Nanobody edits against a bacterial sugar ABC transporter permease, design by design

The target is a sugar ABC transporter permease from Bacteria, and the sequence shown may be only one domain of it.

Target sequence, numbered from its first residue: MANTSNVKLTIAFTDLDWDDEERETEAQRLLAEMFELDEVENVYRPLDPHPPEGNKALGGFLVGLLTAEVSAGNAKKLCGFLGDRLSGKSIELEVEANGRKLKVKANSREELAAAVEAAQKFVTG

Starting nanobody, numbered straight along the chain: QVQLQESGGGLVAAGGSLRLSCAASGNISGIYLMGWYRQAPGKERELVASISKGGRTVYADSVKGRFTISRDNAKNTVYLAMASLKPEDTAVYYCAATDLSYLVKSIKSPEAWQYWGQGTQVTVSS

Computed backbone of the complex, before any changes:
Amino acid sequence: MANTSNVKLTIAFTDLDWDDEERETEAQRLLAEMFELDEVENVYRPLDPHPPEGNKALGGFLVGLLTAEVSAGNAKKLCGFLGDRLSGKSIELEVEANGRKLKVKANSREELAAAVEAAQKFVTG
Amino acid sequence: QVQLQESGGGLVAAGGSLRLSCAASGNISGIYLMGWYRQAPGKERELVASISKGGRTVYADSVKGRFTISRDNAKNTVYLAMASLKPEDTAVYYCAATDLSYLVKSIKSPEAWQYWGQGTQVTVSS
């Protein structure tokens, strides 16, 4: 199955047990790990256009968020990777393609895969 | 506080080969990603190839299969082996580097890169 459109995934940690430093540290770890994956076309830290004063994030980055661009065919593999890294943690994903966006939440690997697949189908259809 | 020095440019006949080098010096401990851009007269800079500290490479479609980027982390040097050169490869080639922690845009955007070399001219004659 050949897909020519990239899908943008914005990943946020929503786990109540983490403070902003923990979220930011994990975002940095995932950024480096995801950058090495062949399945990921691009990954970066989104900027906060209105950064709060006293924010510990560097240069006004949105704390604990990162954005990945993947081919539609690779989105499922990325969900597996995320599930392995984020097991037991609540995450929120925003899936974007073709000017459409959908936010999804997941609390398990299986829930994440189903949510991303459904969101990907919605934004690409 | 990071200096990038390119070398290896020049004039070459179509179908020929060149190898560019870019040595990084200064406070280089944070550098994760290195790469090459090129700019032909009247055109915007475009990403040619990049290589991460982990060894992952990305290539522009126009050079895929003809150019190879490599990196010697011990020497803090990145190389671009260019084969099967075409006149449309004529450009100033710039080395670039960045810390991944400050990457706020796609690596195809020049604004994603913190440090730049002065450029080396590659001219491919028909």

Every structure and every effect below is computed, not measured: the effects are read from how a structure prediction model scores the interface.

1. The first design carries two edits, Y to F at position 32 in CDR1 and L to I at position 100 in CDR3. The starting nanobody has no reliably modelled placement on the target, so what Y32 and L100 touch can't be said. What this pair produces, where the target is concerned, is tighter predicted binding, and the design becomes the current lead. In the model, the binder's F32 now sits against the target's A32 and F35, while I100 rests on the target's L31 and A32. A likely reason is that both new side chains are greasy and so is that patch of the target. The edits came together, so neither can claim the gain alone.

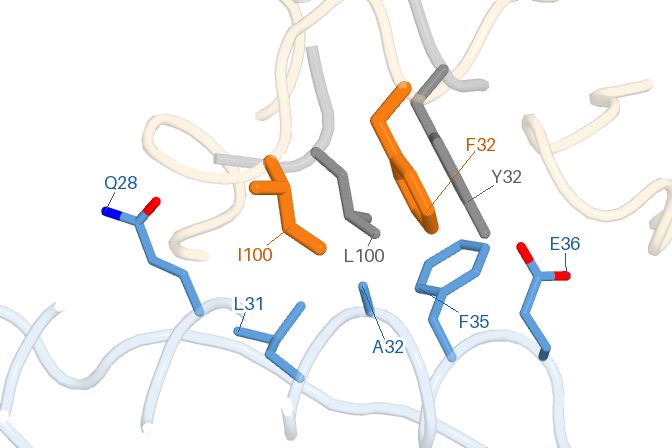
Close-up of Y to F at position 32 and L to I at position 100, with the old side chains in gray, the new ones in orange and the target's residues, including L31, A32 and F35, in blue. Here and below, any dashes link polar atoms that lie close in one sampled model; only those that persist from model to model count as bonds in the text.

2. Next is G to D at position 54, in CDR2. In the current lead, G54 uses its backbone to hydrogen bond with the target's E36. Should the binder carry this edit, its affinity for the target is predicted to fall, so the lead stays as it was. With D54 the model no longer settles on a dependable placement, and no new contacts can be read. A plausible reason is charge: aspartate is negative, and so is the target's E36.

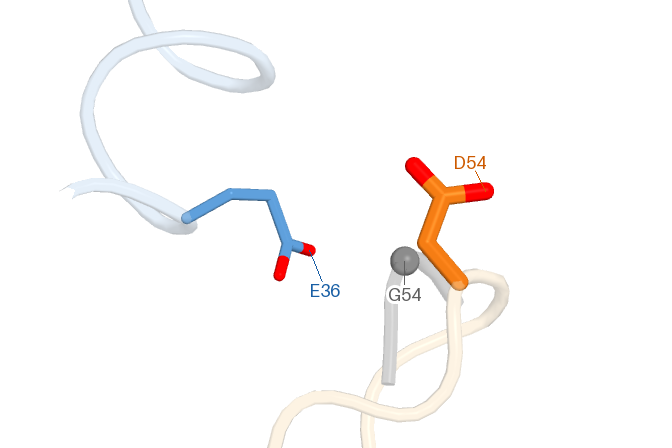
Close-up of G to D at position 54, with the target's E36 drawn.

3. This design has S to G at position 101, in CDR3. In the current lead, S101 makes only light contact with the target's Q28, R45 and F61. The edit, placed in the lead, leaves predicted binding about where it was, and it isn't carried forward. G101 gains a hydrogen bond from its backbone to the target's R45, but elsewhere the binder's R56 loses its salt bridge with the target's D38. The gain and the loss may roughly cancel. Glycine has no side chain to offer, which suggests the serine's was adding little here.

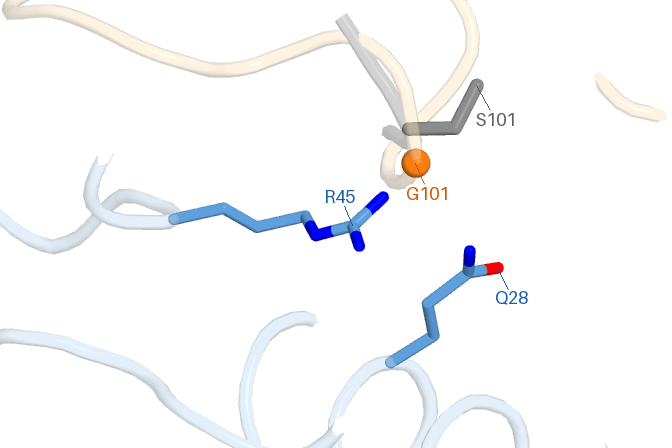
Close-up of S to G at position 101, with the target's Q28 and R45 drawn.

4. Consider V to P at position 104, in CDR3. V104 lies against the target's L47 and F61. Relative to the current lead, the predicted affinity of this binder for the target is raised by a wide margin, and the design takes over as the lead. P104 keeps F61 but gives up L47, and I107 lets go of the target's F35. In exchange, S101 forms a backbone hydrogen bond to R45, Y102 reaches F61 and L103 reaches L31. Proline is stiffer than valine, so it may hold the loop in a shape that suits its neighbors; that is an inference from the shifted contacts.

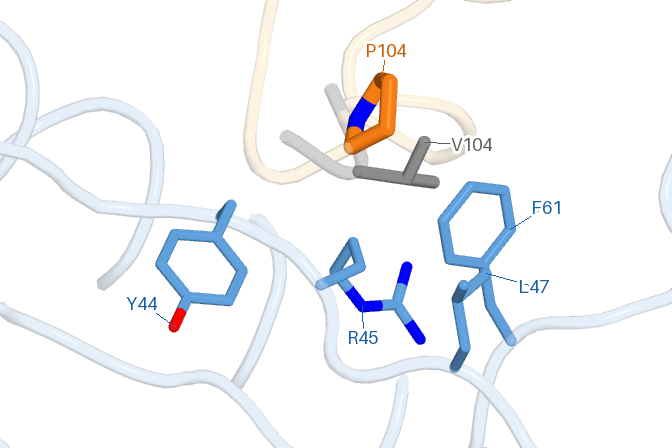
Close-up of V to P at position 104, with the target's Y44, R45, L47 and F61 drawn.

5. Two CDR2 edits come together here, S to W at position 52 and R to M at position 56. S52 touches the target's F35 and hydrogen bonds to E36. R56 lies along E36, and its side chain hydrogen bonds to the backbone of F35 and L37. When both edits are applied, contact with the target is predicted to weaken severely, and the lead stands. No trustworthy placement remains for W52 or M56. Tryptophan is far bulkier than serine, and methionine lacks arginine's charge; either could be to blame, and this design can't separate them.

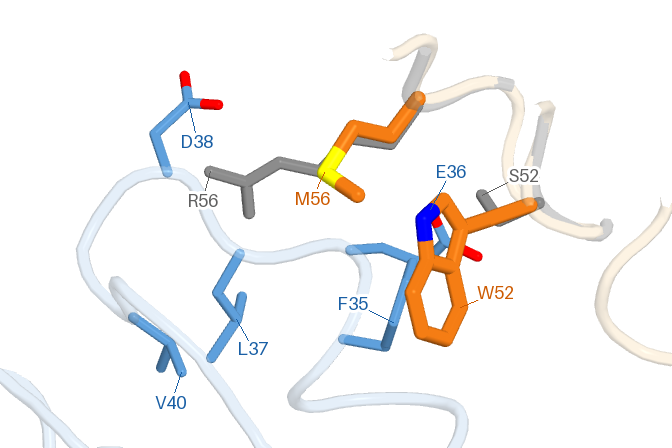
Close-up of S to W at position 52 and R to M at position 56, laid onto the earlier design's pose, with the target's F35, E36, L37, D38 and V40 drawn.

6. Now Y to S at position 102, in CDR3. Y102 rests on the target's F61. What this edit produces, where the target is concerned, is nearly unaltered predicted binding, so the lead doesn't change. S102 still touches F61, though the neighboring P104 loses its own contact with that residue. The large aromatic ring seems not to be essential here, since a small polar side chain does about as well.

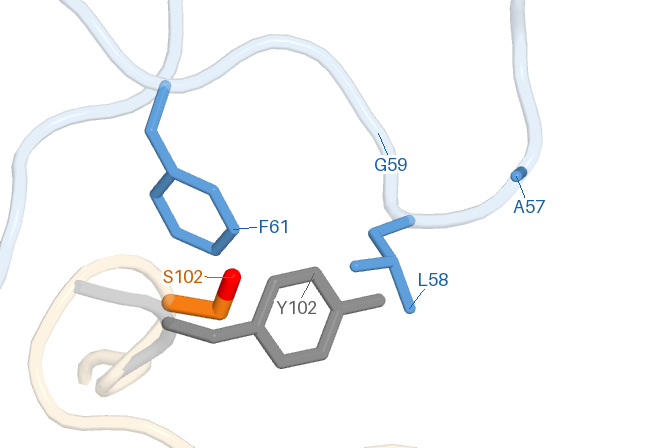
Close-up of Y to S at position 102, with the target's A57, L58, G59 and F61 drawn.

7. This design pairs R to W at position 56 in CDR2 with S to T at position 101 in CDR3. R56 again lies along the target's E36 and hydrogen bonds through its side chain to the backbone of F35 and L37; S101 offers its backbone to R45. Should the binder carry both edits, its affinity for the target is predicted to fall steeply, and the lead is kept. Neither W56 nor T101 has a placement firm enough to interpret. Tryptophan is large but uncharged, so it probably can't stand in for arginine beside the acidic E36. How much the threonine adds to the damage is unknown.

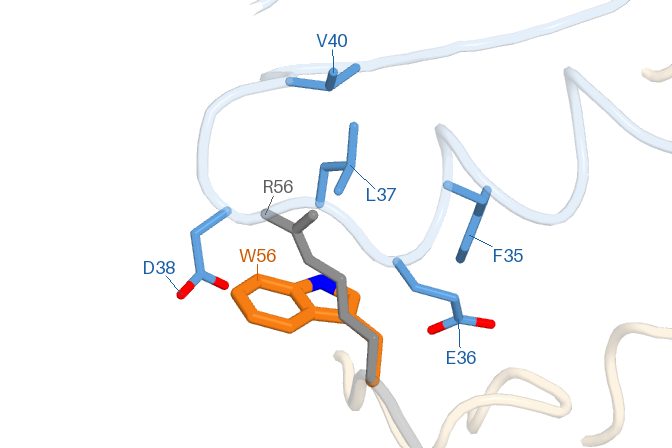
Close-up of R to W at position 56, laid onto the earlier design's pose, with the target's F35, E36, L37, D38 and V40 drawn.

8. Here the edit is S to V at position 101, by itself. S101 has its backbone hydrogen bond to the target's R45. The edit, placed in the current lead, shifts predicted binding unfavorably, and the lead holds. V101 keeps that same backbone bond, so the contacts don't explain the loss. Valine is bulkier and greasier than serine, and that may suit this spot poorly, given that glycine was tolerated there.

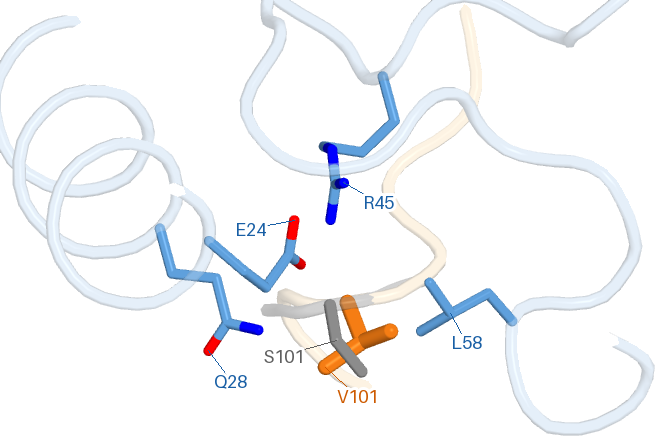
Close-up of S to V at position 101, with the target's E24, Q28, R45 and L58 drawn.

9. Consider S to K at position 52 together with R to I at position 56, both in CDR2. S52 touches the target's F35 and hydrogen bonds to E36, while R56 covers E36 and bonds through its side chain to the backbone of F35 and L37. Relative to the current lead, the predicted affinity of this binder is lowered drastically, and the edits are dropped. The model finds no secure position for K52 or I56. Isoleucine has no charge and no side-chain hydrogen bonds to give, a likely part of the problem, but the lysine's share can't be isolated.

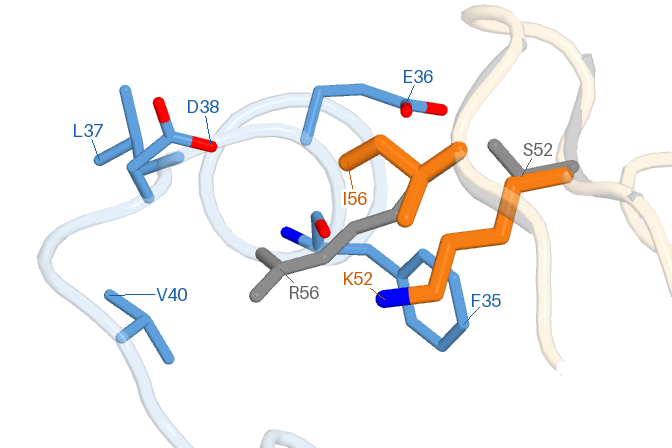
Close-up of S to K at position 52 and R to I at position 56, laid onto the earlier design's pose, with the target's F35, E36, L37, D38 and V40 drawn.

10. This one is T to I at position 98, near the start of CDR3. T98 has no lasting contact with the target. When the edit is applied, contact with the target is predicted to strengthen, and the design becomes the current lead. I98 doesn't touch the target either. The changes are farther along the loop: S101 now hydrogen bonds to the target's Q28, and L103 reaches Y44. The effect therefore looks indirect, perhaps a greasy side chain steadying the loop from the binder's side, though the contacts can't confirm it.

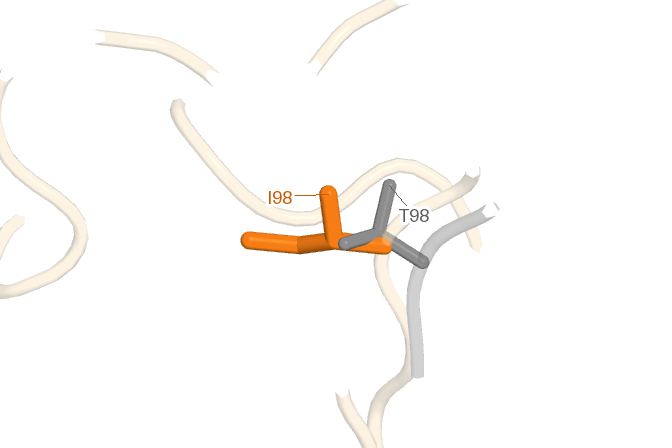
Close-up of T to I at position 98, where no target residue is close enough to be drawn.

11. Back to position 104, with P to S. P104 sits on the target's F61. What this edit produces, where the target is concerned, is much weaker predicted binding, and the lead stays. S104 touches both L47 and F61, R56 bonds to the backbone of V40, S106 bonds to N42, and I107 meets F35. Against that, R56 loses its contact with F35, I100 loses Q28, and S101 loses its hydrogen bond to Q28. The contacts alone don't account for so large a drop; losing proline's stiffness is a reasonable guess.

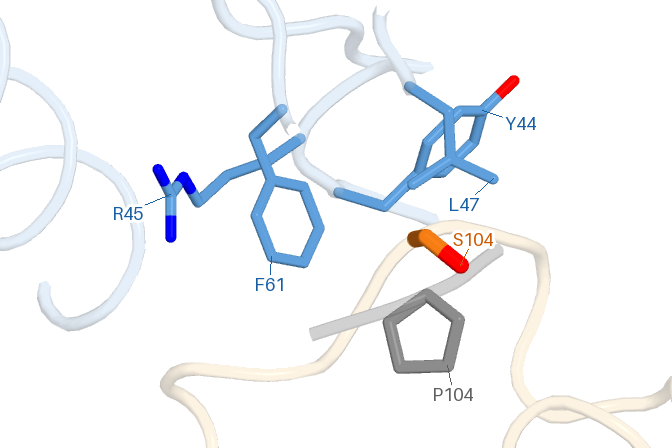
Close-up of P to S at position 104, with the target's Y44, R45, L47 and F61 drawn.

12. The edit is I to T at position 100, in CDR3. I100 nestles against the target's Q28, L31 and A32. Should the binder carry threonine here, its affinity for the target is predicted to fall sharply, so isoleucine stays. T100 touches Q28 and hydrogen bonds to it, but L31 and A32 are abandoned, and R56 loses its bond to the backbone of F35. Threonine is more polar than isoleucine, which probably makes it a poor partner for the greasy L31 and A32.

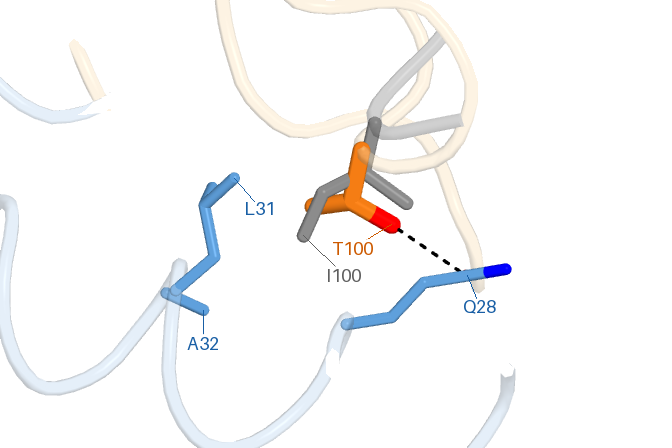
Close-up of I to T at position 100, with the target's Q28, L31 and A32 drawn.

13. Two neighbors in CDR2 change, S to T at position 52 and K to L at position 53. S52 touches the target's F35 and hydrogen bonds to E36; K53 has no lasting contact. The pair, placed in the current lead, shifts predicted binding very unfavorably, and the lead is unchanged. T52 keeps both of the serine's contacts and L53 makes none, while R56 loses its contact with F35. That is too little to explain the size of the drop, and the two edits can't be told apart.

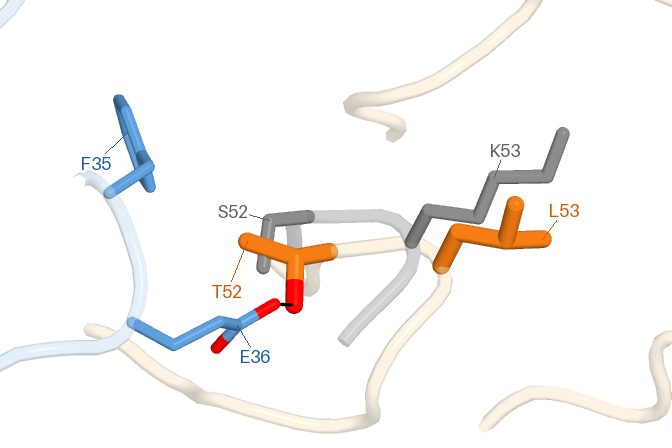
Close-up of S to T at position 52 and K to L at position 53, with the target's F35 and E36 drawn.

14. Consider F to N at position 32, in CDR1. The binder's F32 lies against the target's A32 and F35. Relative to the current lead, the predicted affinity of this binder is lowered by a large amount, and the edit is discarded. N32 still touches F35 but not A32. R56 also loses F35, and I100 loses Q28. Asparagine is polar, and that likely suits this greasy patch badly.

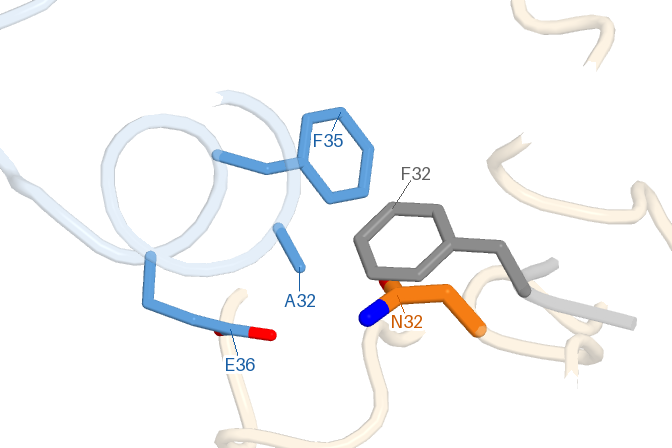
Close-up of F to N at position 32, with the target's A32, F35 and E36 drawn.

15. Same position, now F to L at 32. The phenylalanine's partners are again the target's A32 and F35. When the edit is applied, contact with the target is predicted to persist at about the same strength, so the lead remains. L32 keeps F35 and loses A32, and R56 loses F35. Leucine has no aromatic ring but is still greasy, which suggests that greasiness matters more here than the ring.

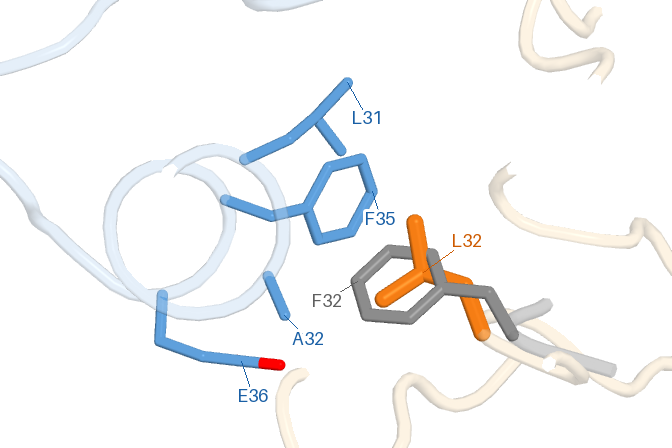
Close-up of F to L at position 32, with the target's L31, A32, F35 and E36 drawn.

16. This design joins R to I at position 56 in CDR2 with L to N at position 103 in CDR3. R56 has a salt bridge with the target's D38, contacts with F35 and E36, and hydrogen bonds to the backbone of F35, E36 and L37; its own backbone also bonds to E36. L103 touches L31, F35 and Y44 and shares a backbone-to-backbone hydrogen bond with R45. What the pair produces, where the target is concerned, is far weaker predicted binding, and the lead stands. Neither I56 nor N103 can be placed with any assurance. Isoleucine gives up the charge that pairs with D38, and asparagine puts a polar group where a greasy one sat. Either loss could matter, and they aren't separated.

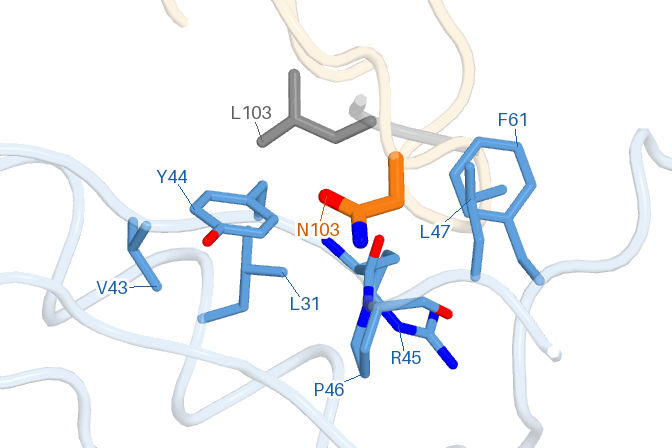
Close-up of L to N at position 103, laid onto the earlier design's pose, with target residues including L31, Y44, R45 and F61 drawn.

The best design overall is the one from paragraph 10. It carries F32, I98, I100 and P104, and is predicted to bind far better than the starting nanobody, with moderate confidence in the modelled interface.

Final sequence: QVQLQESGGGLVAAGGSLRLSCAASGNISGIFLMGWYRQAPGKERELVASISKGGRTVYADSVKGRFTISRDNAKNTVYLAMASLKPEDTAVYYCAAIDISYLPKSIKSPEAWQYWGQGTQVTVSS

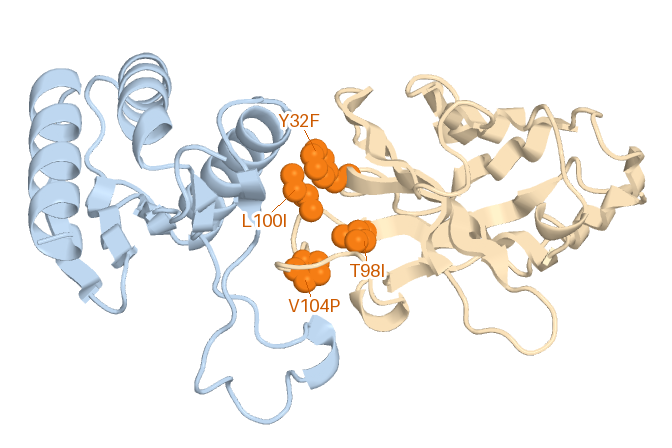
The whole final complex, with the target in pale blue, the binder in pale orange and the side chains that differ from the start as orange spheres.

So what does this target want from a binder? The predictions favor greasy side chains at positions 32 and 100, facing the target's L31, A32 and F35. Phenylalanine and leucine do about equally well at 32, while asparagine there, or threonine at 100, costs a lot. L103 also meets greasy residues, but its only replacement came alongside a change at R56, so its own weight is uncertain.

In CDR2, the predictions favor keeping R56, whose positive charge and hydrogen bonds suit the target's D38 and the backbone around E36. Every design that replaces it does far worse, though always with a second edit present. S52 looks similar: tryptophan, lysine and even threonine go with large losses, but never alone. At G54, avoid a negative charge next to E36.

In CDR3, keep position 101 small, since glycine is tolerated and valine is not. Keep proline at 104, where both valine and serine are predicted to be worse. Position 102 is forgiving, at least for serine. Position 98 shows that a residue with no target contact can still matter. K105 was never varied; its modelled salt bridge with the target's E69 is a reason to keep it, though the target's K8, also positive, lies close by.